The target is a helix-turn-helix DNA-binding domain. The nanobody meets it where a helical surface adjoins strands and a loop.

Target sequence: MKVLITRGVHRVLTAIHDAPAPPTGLEICRTTGKGSGTVYPILDRLGRAGWIGTRPHPTRDGAWVYHLTYLGQLRAGLEPAARRE

Starting nanobody, numbered sequentially along the chain: QVQLQESGGGLVQAGGSLKLSCTASGLAFSKSAMGWFRQIARKKREFVASIMPGGWPTNYLDSVKGRFIISRDDAKNTLYLQMNSLKPEDTAVYYCAATDEYSDDMSEESFKYWGQGTQVTVSS

Backbone model:
């Protein structure tokens, strides 16, 4: 699946990349100022393209958080946090 | 009103497979998050698997990960659970659940609509 980097997609990618810890989808909504009906379809497209993945939420059973994959960082032109030393 | 109907349960030997279906009506299915829960006798209902609108992400109870596959067919308003490598511990009533609210939390309280359940019995 190809992903076009629109303004909305860029805001979501940036919100995930810049977050101090991997965010939930609702936290992404708050950071971007966009509603869930906009953010969650973007997350679906990014996930299907392999640009983002999920991890278990650190403290809430049955919940999850989003992270950029290495592919997502490359395709979006964002620096990996670990390399940025 | 919203109705969810499960089917495909039954008796199967350990190591066998079953595929559950859940047909939805009265629901904007393609915009709904869907899940499977199960209730083992005299225990609380537990989360088994979920699938968001669009089909991603999916999420699984750790003990079924790699053995169960959740999927959806939006054209048929149908949710599926393919259950492989079944164990006696998987014996339960399986429930289909749905919500039209987005969430990153698949707790039982997040789901608004529930089916009647279908029995799965795995013999040793």
């Amino acid at each position: 699946m190809k992903v076009l980097i629109t303004r909305g997609v860029h805001r979501v990618l940036t919100a995930i990349h810049d977050a101090p810890a991997p965010p939930t989808g609702l936290e992404i909504c708050r950071t971007t100022g966009k509603g869930s009906g906009t953010v969650y379809p973007i997350l679906d497209r990014l996930g299907r393209a392999g640009w983002i993945g999920t991890r278990p939420h650190p403290t809430r059973d049955g919940a999850w958080v989003y992270h950029l994959t290495y592919l997502g960082q490359l395709r979006a032109g964002l620096e990996p946090a670990a390399r940025r030393e | 009103q919203v109705q969810l109907q499960e089917s495909g349960g039954g008796l199967v030997q350990a190591g066998g497979s079953l595929k559950l279906s859940c047909t939805a009506s009265g629901l904007a299915f393609s915009k709904s998050a869907m899940g499977w829960f199960r209730q083992i006798a005299r225990k609380k209902r537990e989360f088994v698997a979920s699938i968001m609108p669009g089909g991603w992400p999916t999420n699984y109870l750790d003990s079924v990960k790699g053995r169960f596959i959740i999927s959806r067919d939006d054209a048929k308003n149908t949710l599926y659970l393919q259950m492989n490598s079944l164990k006696p511990e998987d014996t339960a009533v399986y429930y289909c659940a749905a919500t039209d609210e987005y969430s990153d939390d698949m707790s039982e309280e997040s789901f608004k609509y529930w089916g009647q359940g279908t029995q799965v019995t795995v013999s040793s």

Initially, CDR2 lies against the target's strands and neighbouring helix, while CDR3 contacts target Tyr40, Trp64 and Arg60. All structures and outcomes here are computed, with no experimental check. Substitutions are always in the binder, and the reference is the best design so far, beginning with this one.

## Candidate 1

As a result of N59W+S103V+D104L, much predicted affinity is lost. Binder Asp104 hydrogen-bonds to target Tyr40, Tyr66 and the Gly25 and Leu26 backbone. Leucine's side chain cannot do that, a plausible cost, though two peripheral residues also change and no reliable pose emerges.

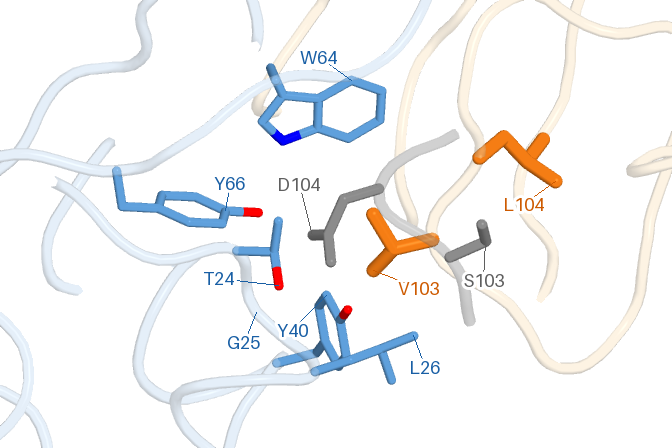
D104L+S103V overlaid on the reference pose near target Tyr40 and Tyr66, with old side chains gray, new ones orange and target residues blue. Each close-up shows one of several predicted models, with close polar atoms joined by dashes; the discussion ignores those that don't recur across predictions.

## Candidate 2

For the M52D+G55A variant, predicted affinity declines sharply, and placement is uncertain. Binder Met52 rests on target Tyr40 and Trp64, so aspartate may bury a charge against aromatic rings. Binder Gly55 only grazes the target.

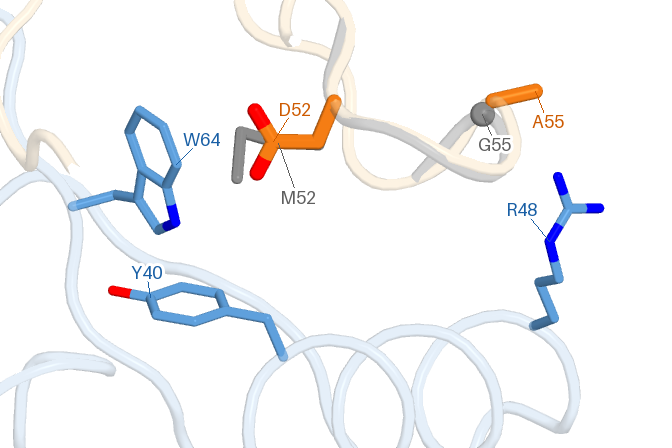
M52D+G55A overlaid on the reference pose near target Tyr40, Arg48 and Trp64.

## Candidate 3

With Y102F+S103G, modelled binding weakens. Binder Tyr102 lies against target Ser36 and Tyr40. Its lost hydroxyl or a looser CDR3 could matter, but there is no dependable pose to tell from.

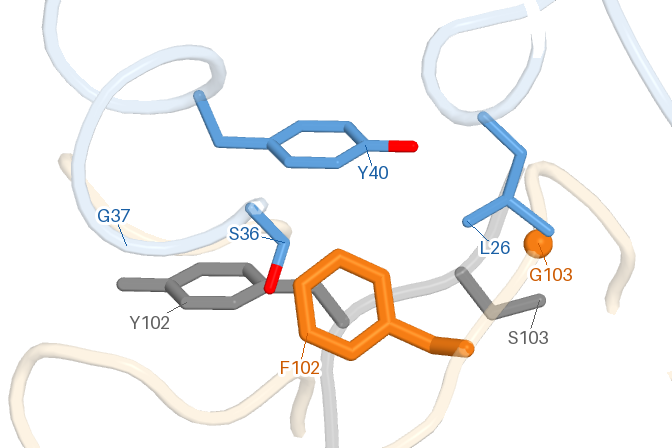
Y102F+S103G near target Ser36, Gly37 and Tyr40.

## Candidate 4

The Y102G+S103G+D104H variant is predicted to associate far less readily than the reference, without a settled pose. It removes the binder's Tyr102 ring and Asp104 carboxylate together, and consecutive glycines probably make CDR3 floppier.

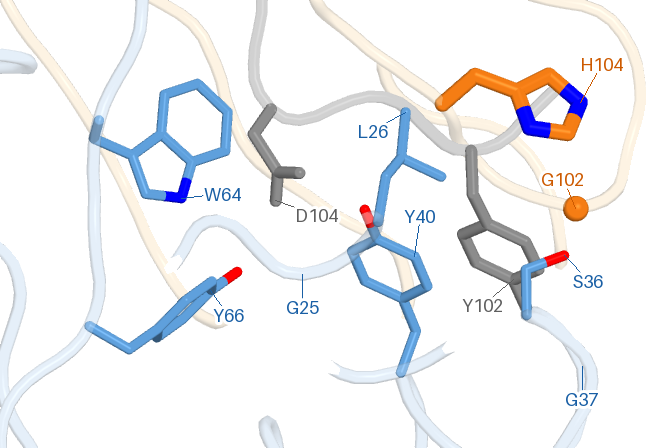
D104H+Y102G overlaid on the reference pose near target Tyr40, Trp64 and Tyr66.

## Candidate 5

Bearing Y102E+S103G+D104L, the binder is expected to bind much less strongly. Glutamate replaces a packing ring with a charge, and leucine replaces a polar anchor with a hydrocarbon. Either could explain why the complex is poorly defined.

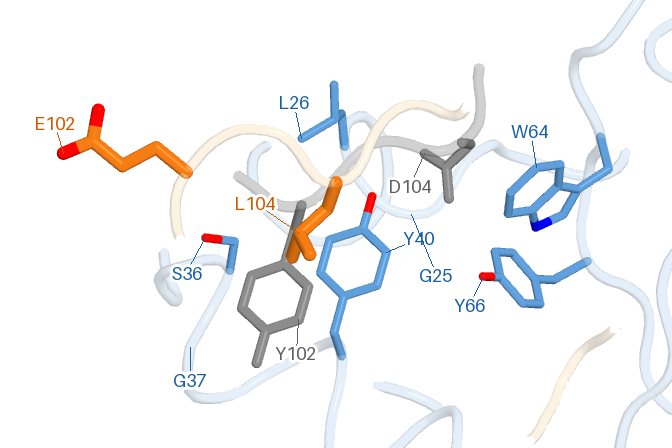
D104L+Y102E overlaid on the reference pose near target Ser36, Tyr40 and Tyr66.

## Candidate 6

G55L+Y102F+S103T costs a great deal of predicted affinity. Leucine adds bulk to CDR2 near target Asp44 and Arg48, and binder Tyr102 again loses its hydroxyl. Without a trustworthy pose, the cause stays open.

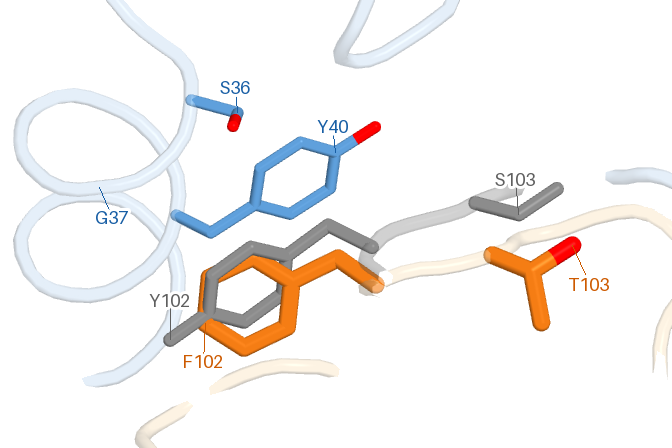
Y102F+S103T overlaid on the reference pose near target Ser36 and Tyr40.

## Candidate 7

For G54R+N59E+Y102F, computed affinity falls steeply and the docking is unreliable. The backbone of binder Gly54 hydrogen-bonds to target Arg48, so an arginine here may bring like charges together, although the other substitutions could contribute.

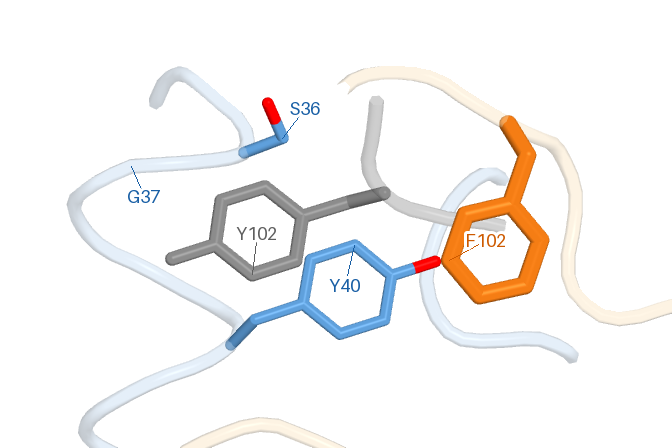
Y102F overlaid on the reference pose near target Ser36, Gly37 and Tyr40.

## Candidate 8

With A28T+P57A+D104H, predicted binding improves, and this becomes the reference. The pose shifts: binder His104 lies against target Tyr40 without aspartate's hydrogen bonds, and binder Ala57 keeps target Trp64 but releases Thr54. Binder Trp56 gains a hydrogen bond to target Asp44, while Thr28 in CDR1 makes no lasting contact.

D104H also appears in candidate 4, so its value may depend on its neighbours.

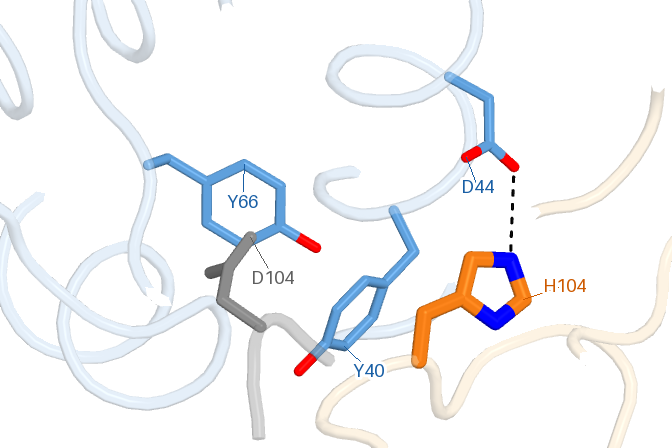
D104H near target Tyr40, Asp44 and Tyr66, with the old binder overlaid on the new pose.

## Candidate 9

The S103G+S107T variant is predicted to associate more readily and takes over as the reference. Binder residue 103 leaves target Tyr40, and binder residue 107 trades a hydrogen bond to target Arg60 for a glancing contact with Leu26. The benefit may come from repositioning, which brings binder Ala33 and Phe111 onto target Trp64.

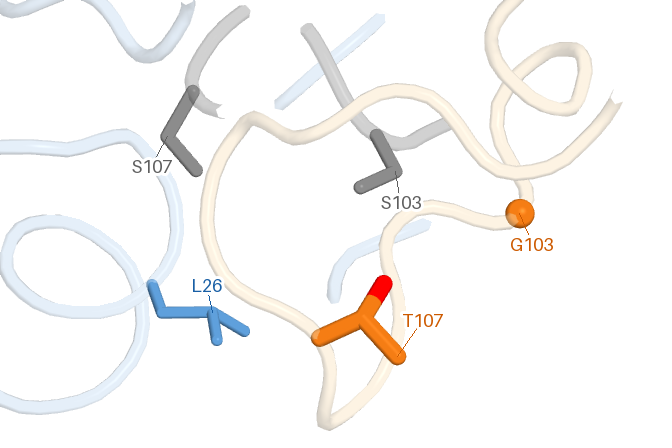
S107T+S103G near target Leu26, with the old binder overlaid on the new pose.

## Candidate 10

Bearing M52L+E101K+M106L, the binder is modelled to bind far less strongly. Binder Leu52 keeps methionine's contact with target Trp64, Leu106 joins it, and Lys101 makes no steady contact. The pose moves, pulling binder Ala33 off that ring and breaking binder Phe47's backbone hydrogen bond to target Asp61.

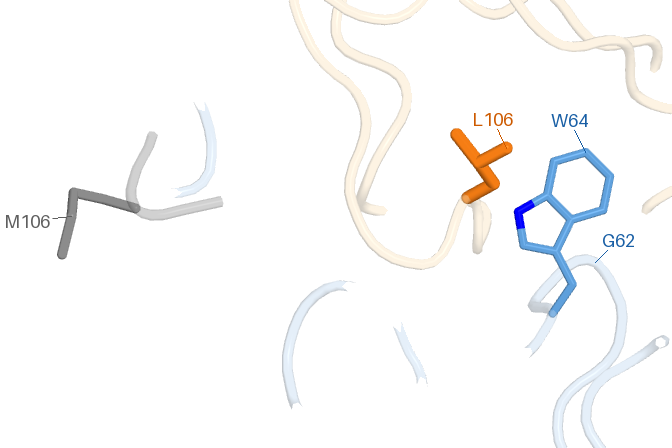
M106L near target Gly62 and Trp64, with the old binder overlaid on the new pose.

## Candidate 11

As a result of S32H+M52L+M106L, predicted affinity drops heavily. Binder His32 stays clear of the target, while Leu52 and Leu106 again meet target Trp64 in a shifted pose. Both shared leucines are suspects, and an added hydrophobic contact evidently guarantees nothing.

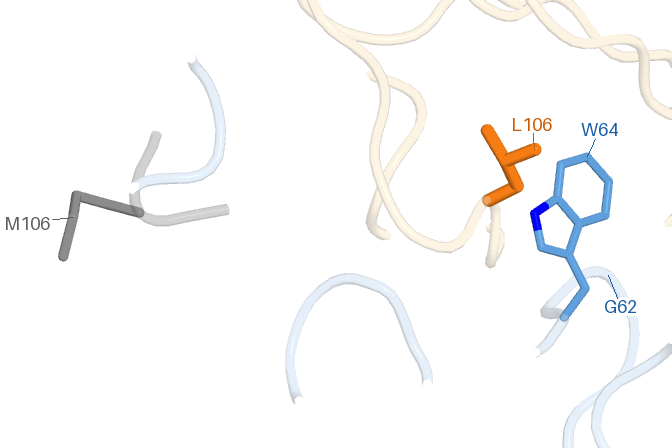
M106L beside target Gly62 and Trp64, with the old binder overlaid on the new pose.

## Candidate 12

For M52L+T99P+E101K, computed affinity improves, giving a new reference. Binder Leu52 still contacts target Trp64, and neither Pro99 nor Lys101 holds a target contact. In the shifted pose, binder Pro53 and Trp56 meet target Asp44.

The Ala33 and Phe47 contacts lost in candidate 10 disappear here too, so they explain little. Proline may shape CDR3 favourably, or M106L may have been harmful; the comparison changes both.

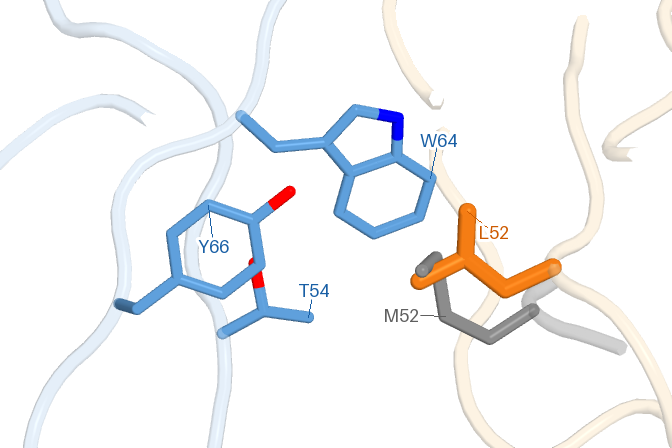
M52L near target Thr54, Trp64 and Tyr66.

## Candidate 13

With T58P+Y102F+D105G, predicted binding weakens greatly, leaving no credible pose. Binder Tyr102 now covers target Gly37, Tyr40 and Pro41, and binder Asp105 hydrogen-bonds to the target's Trp64 backbone. Glycine likely forfeits that bond, while proline could distort CDR2.

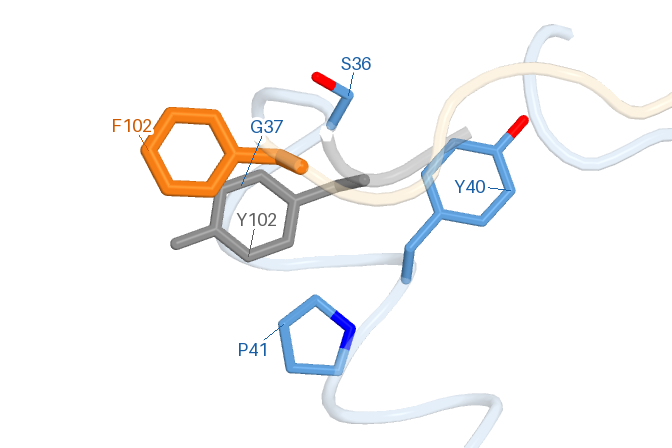
Y102F overlaid on the reference pose near target Gly37, Tyr40 and Pro41.

## Candidate 14

The L52M+A57G+G103S variant is expected to associate far less readily. Binder Met52 adds contact with target Tyr66, and binder Ser103 with target Tyr40. However, binder Gly57 hardly reaches target Trp64, and binder His104 loses its packing there. Poorer coverage of that ring may outweigh the additions.

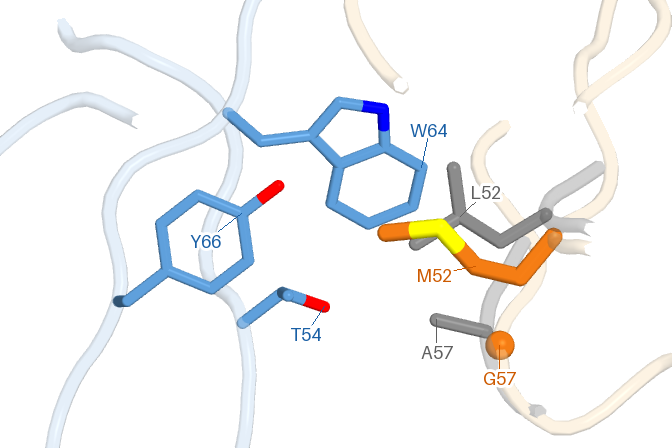
L52M+A57G near target Thr54, Trp64 and Tyr66.

## Candidate 15

Bearing A57V+N59L+E109D, the binder is predicted to bind much less strongly, and its position is unresolved. Valine may crowd target Trp64. Leucine cannot reproduce binder Asn59's hydrogen bond to the target's Ala63 backbone, and aspartate may be too short for binder Glu109's salt bridge with target Arg60.

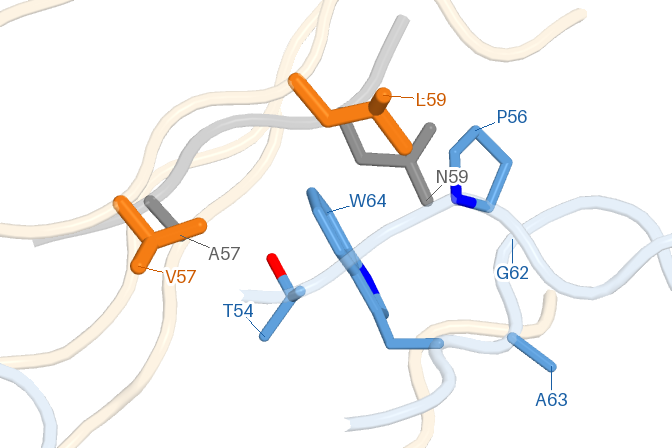
N59L+A57V near target Pro56, Ala63 and Trp64.

## Candidate 16

S50Y+H104W lowers predicted affinity. Binder Tyr50 gains a hydrogen bond to target Thr54 and settles against Trp64. But binder His104 had hydrogen-bonded to target Asp44, Tyr66 and Trp64, whereas tryptophan only packs against target Tyr40, Pro41 and Asp44 in a displaced pose. The extra bulk seems a poor exchange for those bonds.

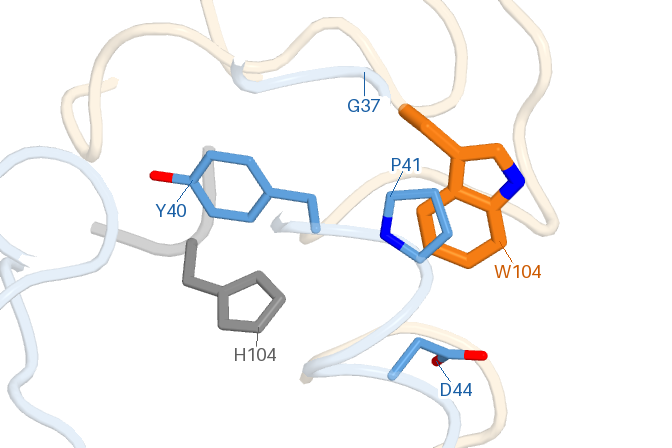
H104W near target Tyr40, Pro41 and Asp44, with the old binder overlaid on the new pose.

## Candidate 17

For P53E+G103P+F111V, predicted affinity improves, and the substitutions are kept. Binder Glu53 forms a salt bridge with target Arg48, despite sitting near the like-charged Asp44. Binder Pro103 rests on target Tyr40 and may stiffen CDR3, while Val111 makes no steady contact. Binder Asn59 loses its bond to target Ala63, so that bond appears dispensable. No substitution can be credited alone.

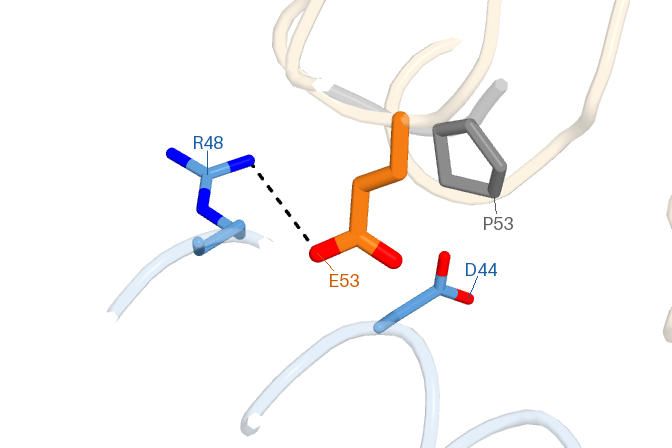
P53E near target Asp44 and Arg48.

## What this target wants

Candidate 17 is the best design overall, with a confidently modelled interface and far better predicted binding than the start. It carries A28T+M52L+P53E+P57A+T99P+E101K+G103P+D104H+S107T+F111V.

Final sequence: QVQLQESGGGLVQAGGSLKLSCTASGLTFSKSAMGWFRQIARKKREFVASILEGGWATNYLDSVKGRFIISRDDAKNTLYLQMNSLKPEDTAVYYCAAPDKYPHDMTEESVKYWGQGTQVTVSS

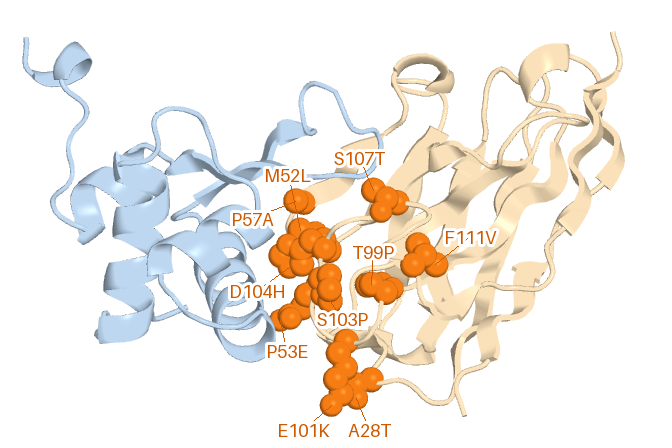
The final complex, with the target pale blue, the binder pale orange and side chains differing from the start as orange spheres.

Substitutions always came in groups, so these preferences are inferences. The predictions favor covering target Trp64 with binder Leu52, a small Ala57 and Asn59. Binder Trp56, never varied, spans the target's helix and strands and hydrogen-bonds to Asp44. Around target Tyr40, they favor binder Tyr102, Pro103 and His104, a compact polar ring that also bonds to target Asp44 and Tyr66. Acidic binder residues at 53 and 105 complement target Arg48 and Arg60, respectively.

The predictions argue against a charge at binder position 52, larger residues at 54 and 55, glycine or valine at 57, leucine or tryptophan at 104, and leucine at 106. Every candidate that replaces binder Tyr102 fares worse, even with phenylalanine. Above all, they disfavor adding hydrophobic bulk at the expense of well-placed hydrogen bonds.